# Substitutions in a minibinder against a DinB-like protein

The target was a DinB-like domain-containing protein from the Terrabacteria group.

Target sequence: MTVQEFQARRVERIAAALAHFVRTTPADKLGWRPRLVGEGRSVLEQAAECVLVNRALAAILRGEETGHPLAGRSGPLLEFQSAEDACAQLESSAAEVAAAILALDDGAMERAFPHWRGPMTGESLLEMPYRNMAYHAGQVNLIQLLLGDSEFHLPPTWL

Starting binder: MSKKFSSKELRDEAYIYFEAYMDLIGDEEFIKRVDIDYLIDNSKDIDEAFEEFRKEVLEFLEEQ

Predicted starting complex, target first:
């Protein structure tokens, strides 16, 4: 298995897990913001971040330059029609970045790509969609616990 | 069916989830209560590790 195949596979796997946590969050609580030490972001806000970040990373991998996908935000990042729409956009944006990863040759691993935090090697850049979605999957899962749902909701196809 | 923590892949992912929990909670004293390495090393699968971690979260929340 190539590095591209490995990274693309786990990007799609974690997107499916994140979508599963979105689906198992009560519909009337998708906009709820946790308030522990400070105000956290809601399930839908975190899903929107992941979609926008995935799209930006896919563009970078294809050779485009982008600004920070979250720069200048003061309101909703992306509005979803429903939980199902959020999940569909999570999975399609993950498929988009996975396809961009699979299109890379092995020389890309050490090549510098433009990134809003400065140039990054392909090896480092390929980790970012997975790590970002895994982080937000963890936060969404904790939000479920804070809402009183003690079930972990293990994704059926955890691969 | 959950996977065992024997693979580096699953251990790395578990660390990301636990760090995400820590960031959302945002409490330094809570961070000291949870030994992430111990949970990962002593759990038979990811389900068990999460169940133990979530117990610590619930206990912390009840004290607030």
């Amino acid at each position: 298995m190539t590095v591209q195949e490995f990274q693309a596979r786990r990007v799609e796997r974690i997107a499916a897990a994140l979508a599963h946590f979105v689906r198992t969050t009560p519909a009337d609580k998708l906009g709820w913001r946790p308030r522990l030490v400070g105000e956290g972001r809601s399930v839908l806000e975190q899903a929107a971040e992941c979609v926008l970040v995935n799209r930006a990373l896919a563009a970078i991998l294809r050779g485009e330059e982008t600004g920070h996908p979250l720069a200048g935000r003061s309101g909703p990042l992306l509005e979803f029609q429903s939980a199902e729409d959020a999940c569909a956009q999570l999975e399609s944006s993950a498929a988009e970045v996975a396809a961009a990863i699979l299109a890379l040759d092995d020389g890309a691993m050490e090549r510098a790509f433009p990134h809003w935090r400065g140039p990054m090697t392909g090896e480092s850049l390929l980790e970012m969609p997975y790590r970002n979605m895994a982080y937000h999957a963890g936060q969404v899962n904790l939000i479920q616990l804070l809402l009183g749902d003690s079930e972990f909701h293990l994704p059926p196809t955890w691969l | 069916m959950s996977k065992k923590f024997s693979s580096k892949e699953l251990r790395d992912e578990a660390y990301i989830y636990f760090e995400a929990y820590m960031d959302l909670i945002g409490d330094e004293e809570f961070i000291k209560r949870v030994d992430i390495d111990y949970l990962i090393d002593n759990s038979k699968d990811i389900d068990e590790a999460f169940e133990e971690f979530r117990k610590e979260v619930l206990e912390f929340l009840e004290e607030q």

Every structure and every effect on binding was predicted by computation, and none was measured.

## Around target N141

Design 1 placed Y21L in binder helix 1 and was far inferior by the score to the starting binder. Y21 had rested against target G138 and L142 and hydrogen-bonded to N141. Leucine has neither ring nor hydroxyl, which may explain the loss, but the variant could not be placed reliably on the target.

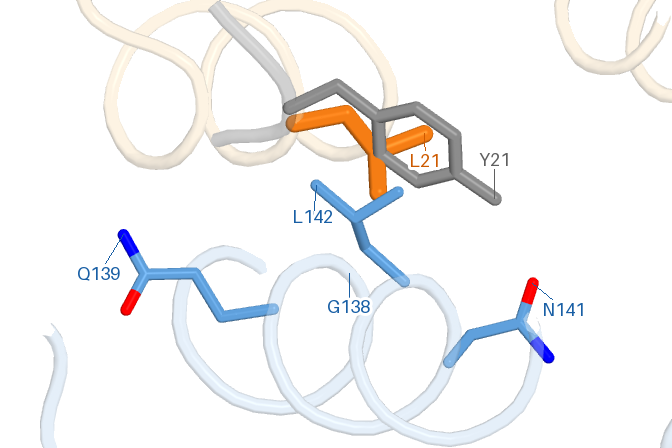
Y21L near target G138, Q139, N141 and L142, with the old side chain gray, the new one orange and target residues blue. Here and below, any dashes link polar atoms that lie close in one sampled model; the text counts only contacts that most of the models share.

Design 2 made R54S in helix 4, and the modelled interaction became much stronger. Arginine had hydrogen-bonded to target N141 and the backbone of D149, S150 and E151, whereas serine kept only the contact with L145. Binder Y17 and I46 now reached target F152, and binder F50 met target N141, so removing the long side chain may have let its neighbours settle. This became the template, the best design so far and the basis for further substitutions.

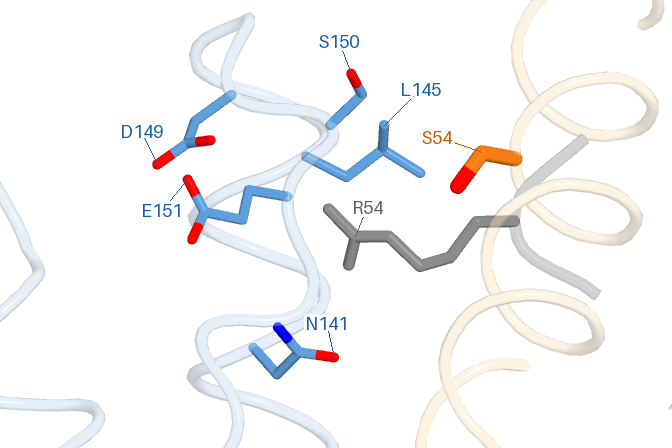
R54S beside target N141, L145, D149, S150 and E151.

## Helix 1 against the target helices

A20G, in design 3, was expected to give a much weaker binder. Alanine had fitted against target Y135 and G138, while glycine offered only a backbone hydrogen bond to target Q139. Losing the methyl group probably left a gap and made the helix less stable.

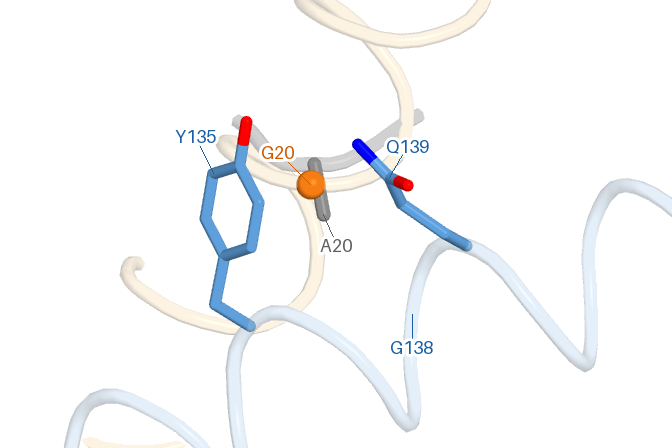
A20G facing target Y135, G138 and Q139.

Design 4 carried E13D and scored far below the template. Aspartate kept the salt bridge to target R13 and hydrogen bonding to Y130, but lost the contact with I14 and the hydrogen bond to W158. Its shorter reach may have suited this template poorly, despite new salt bridges elsewhere.

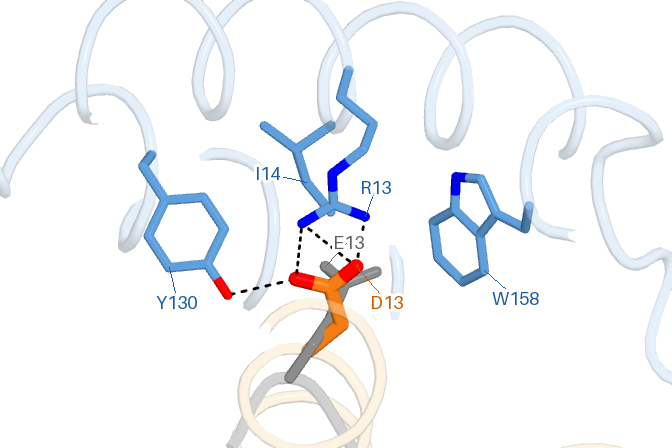
E13D among target R13, I14, Y130 and W158.

With Y21W in design 5, the modelled interaction weakened. Tryptophan exchanged the hydrogen bond to target N141 for one to the G138 backbone and reached L145. Meanwhile binder Y17 lost target F152 and binder F50 lost target L145, suggesting that the larger ring disturbed its neighbours in this setting.

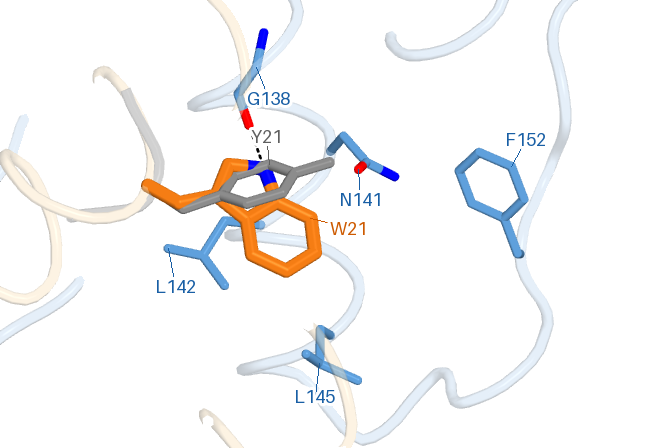
Y21W with target G138, N141, L142, L145 and F152.

Design 6 combined E13V, A20Q and I25M and was far inferior by the score. No dependable binding arrangement emerged. Valine could not replace the salt bridge to target R13, glutamine may have crowded target G138, and methionine replaced a branched side chain that had touched target L36 and L142. Their separate effects remained unknown.

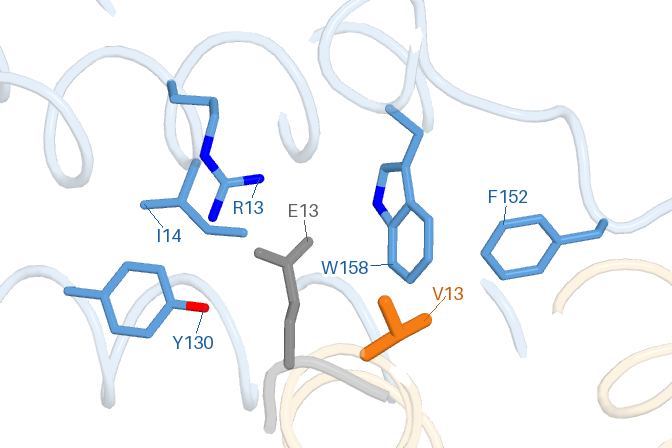
E13V, with the variant laid onto the earlier design's pose, near target R13, I14, Y130, F152 and W158.

Design 7, Y17F, was expected to be a stronger binder and became the template. The ring stayed among target F21, A137, G138, F152 and W158, giving up A134 and gaining N141. This largely nonpolar pocket probably offered too little compensation for taking a hydroxyl out of water.

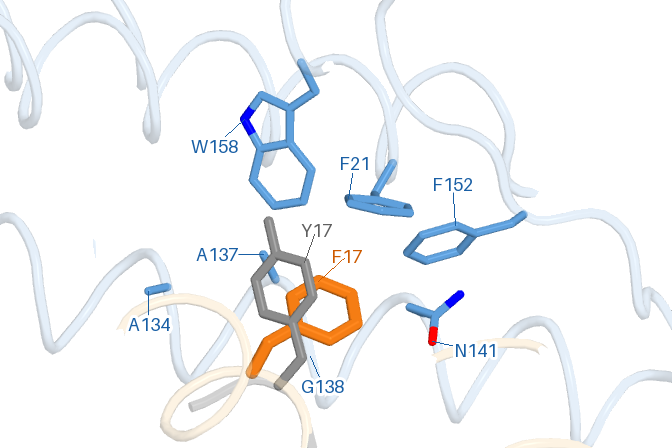
Y17F among target F21, A134, A137, G138, N141, F152 and W158.

## The N-terminal loop and helix 4

K4R, in design 8, left the modelled interaction about the same and was not kept. Neither lysine nor arginine made lasting contact with the target from this loop position.

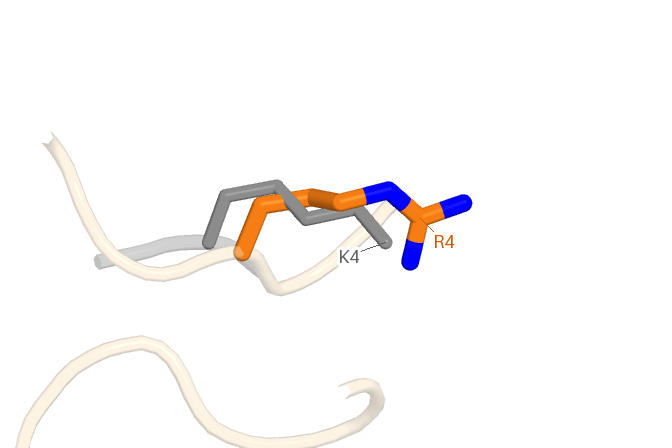
K4R, with no target residue close enough to be drawn.

Design 9 introduced I46A in helix 4, and predicted binding fell sharply. Isoleucine had spanned target F152, L154 and W158, but alanine reached only W158. This hydrophobic patch appeared to need a bulkier side chain to cover it.

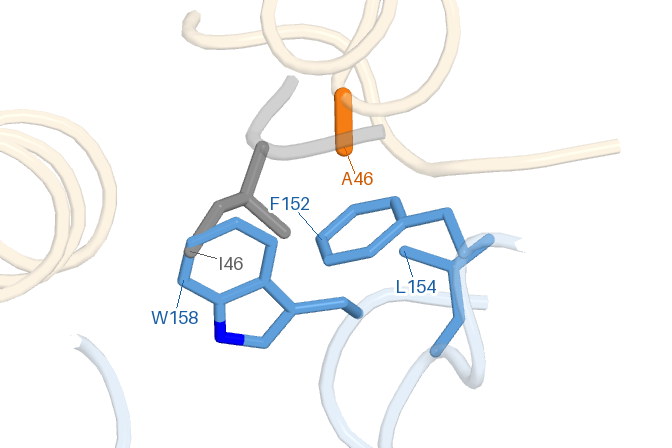
I46A beside target F152, L154 and W158.

Design 10, F50V, was also expected to be a much weaker binder. Phenylalanine had lain across target N141 and the loop residues S150, E151 and F152, of which valine retained only F152. A short, branched side chain evidently could not replace the broad face of the ring.

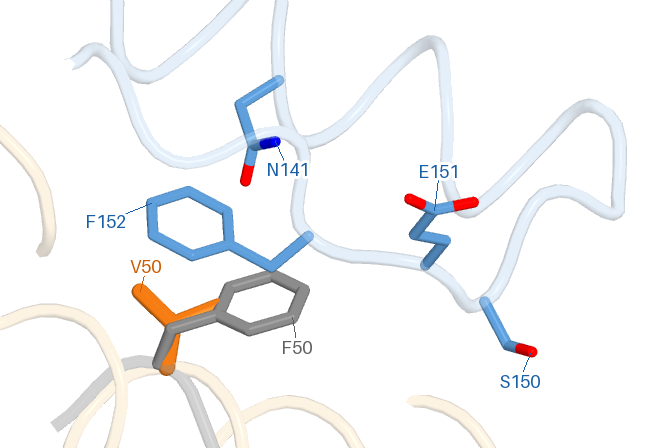
F50V beside target N141, S150, E151 and F152.

## Charged and aromatic positions in and around helix 1

Design 11 brought together D12E, F17M and Y21W and was inferior by the score. E12 gained salt bridges to target R10 and R131, and W21 bonded to the target G138 backbone, but M17 lost the ring's contacts with target F152 and W158. The missing aromatic packing was a plausible cause, although it was not isolated.

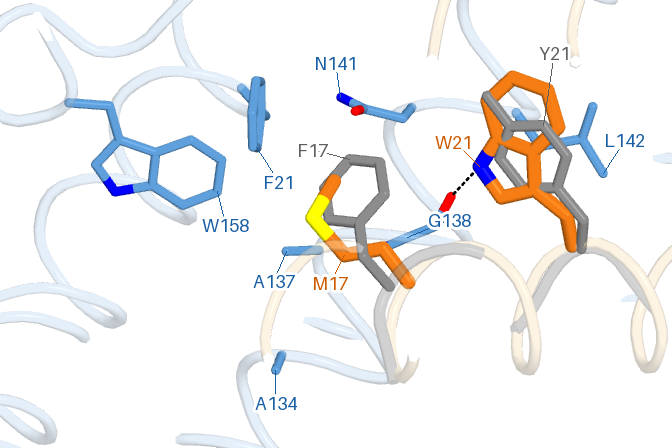
F17M and Y21W near target F21, A137, G138, N141, L142 and W158.

Design 12 repeated E13D, now with F17 in place, and the score was essentially unchanged. Aspartate held the salt bridge to target R13 and this time hydrogen-bonded to both Y130 and W158. This template also had no contact with target I14 for position 13 to lose, which may explain the contrast with design 4. The template kept E13.

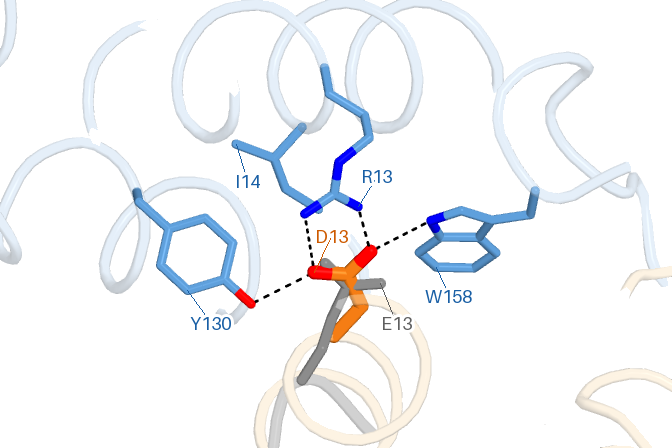
E13D with target R13, I14, Y130 and W158.

L10E, in design 13, made no appreciable difference to predicted binding and was not carried forward. Leucine had only grazed target R13, and glutamate formed no stable contact with it despite the opposite charge.

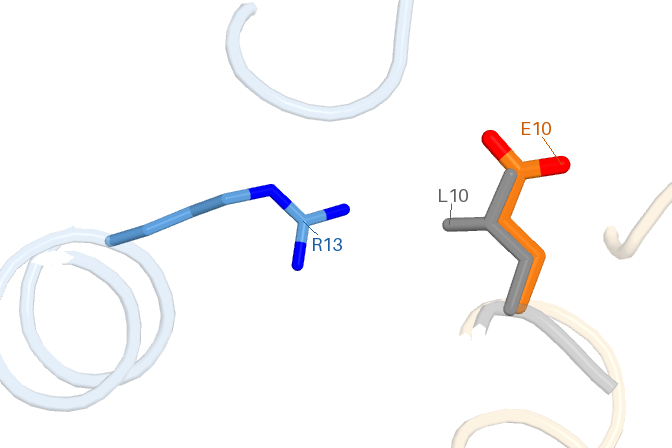
L10E near target R13.

Design 14 joined L10E, E13D and A20G, and the modelled interaction got weaker. E10 again found no partner, D13 lacked the salt bridge to target R13, and G20 lost the packing against target Y135, G138 and Q139. Since the first two substitutions had each been neutral on this template, glycine was a likely contributor, though a joint effect remained possible.

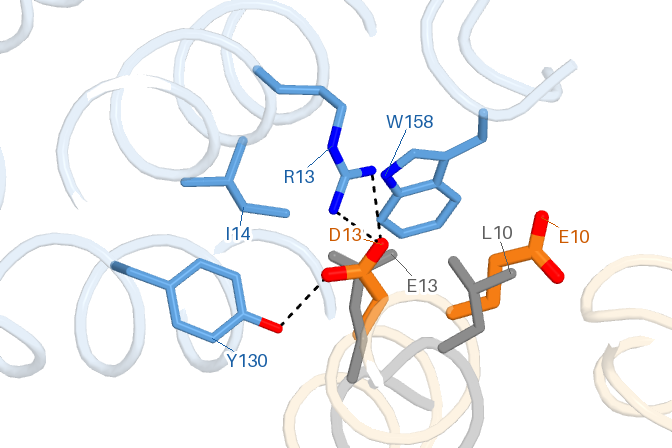
E13D and L10E near target R13, I14, Y130 and W158.

Design 15 carried K3Y, K4R and Y21W and was superior by the score, so all three entered the template. Neither loop position engaged the target steadily, before or after. W21 traded the hydrogen bond to target N141 for one to the G138 backbone and added L145, while binder A20 gained a backbone hydrogen bond to target Q139. Tryptophan may have fitted better here than alongside Y17 in design 5, but the gain could be assigned only to the three substitutions together.

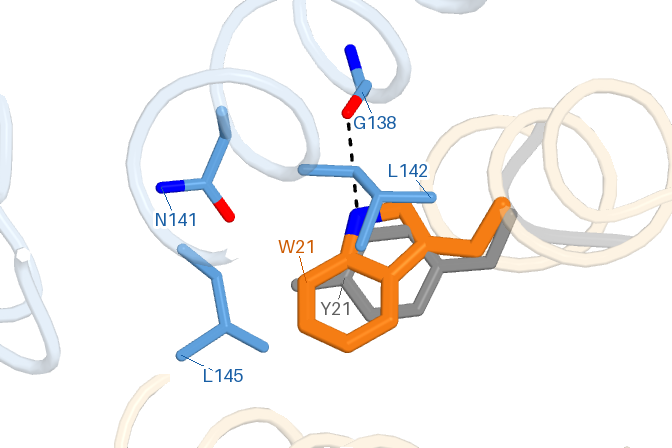
Y21W against target G138, N141, L142 and L145.

Design 16, K8E, was expected to be a weaker binder. Neither residue made steady contact with the target, yet binder D47 lost target F152 and binder L61 lost target L146. The contacts did not explain how the charge reversal acted.

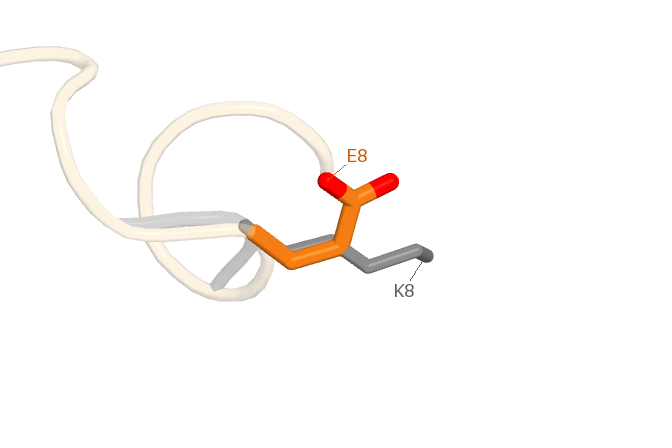
K8E, with no target residue near enough to be shown.

E13D, F17M and D47V together made design 17 far inferior by the score. D13 kept its links to target R13 and Y130, but M17 lost target N141, F152 and W158. In helix 4, V47 only brushed target F152, against which aspartate had rested. Looser packing around that target ring was a possible cause, though no single substitution could be blamed.

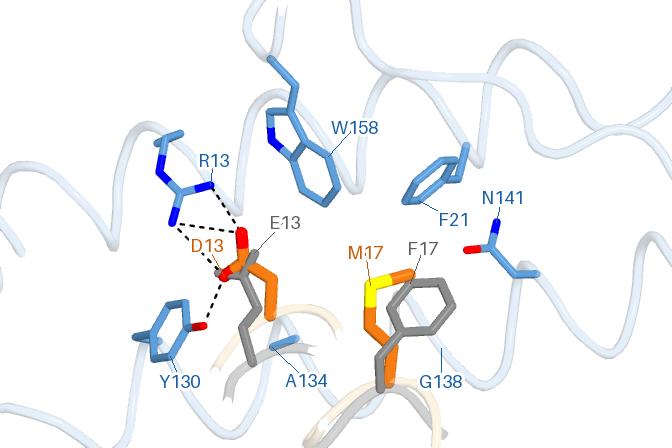
F17M and E13D near target R13, F21, Y130, G138, N141 and W158.

Design 18 restored tyrosine with F17Y, and the modelled interaction became much weaker. The ring kept all its partners and added a hydrogen bond to target N141, but binder F50 lost N141 and binder D47 lost target F152. In keeping with design 7, the hydroxyl seemed to cost more in this pocket than it returned.

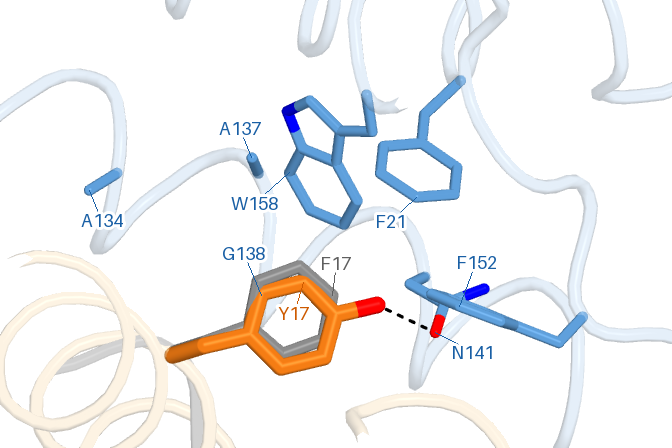
F17Y among target F21, A134, A137, G138, N141, F152 and W158.

## The whole interface

Design 15 was the best overall. It carried K3Y, K4R, Y17F, Y21W and R54S, had a confidently predicted interface, and was expected to be a much stronger binder than the start.

Final binder: MSYRFSSKELRDEAYIFFEAWMDLIGDEEFIKRVDIDYLIDNSKDIDEAFEEFSKEVLEFLEEQ

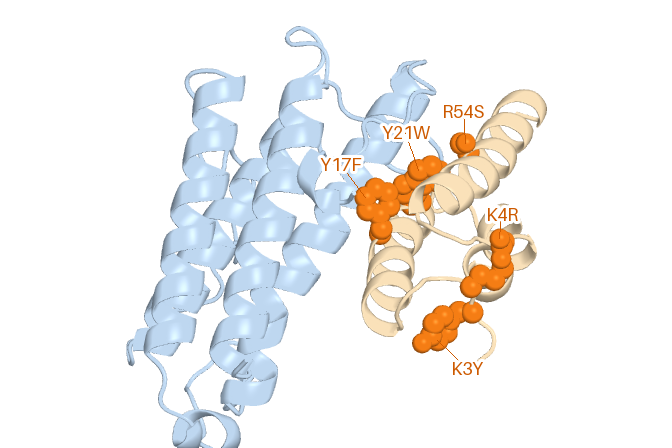
The final complex, with the target pale blue, the binder pale orange and the side chains that differ from the start as orange spheres.

On binder helix 1, the predictions favored phenylalanine at 17, in the pocket lined by target F21, F152 and W158, and alanine at 20 against target Y135 and G138. Position 21 called for a large aromatic residue able to hydrogen-bond, with tryptophan coming out ahead only alongside binder F17, Y3 and R4. An acid at 13 paired with target R13, and glutamate was the more dependable choice. Binder I16, D23, L24 and I25 extended this face but were not tested individually.

On helix 4, the predictions favored bulky hydrophobic side chains at 46 and 50 around target F152, and serine over arginine at 54 beside target L145. They disfavored trimming positions 46 or 50, glycine at 20, leucine at 21, tyrosine at 17 and glutamate at 8, as well as both combinations containing methionine at 17. Across these designs, extra hydrogen bonds and salt bridges did not appear to make up for poorer packing at the centre of the interface.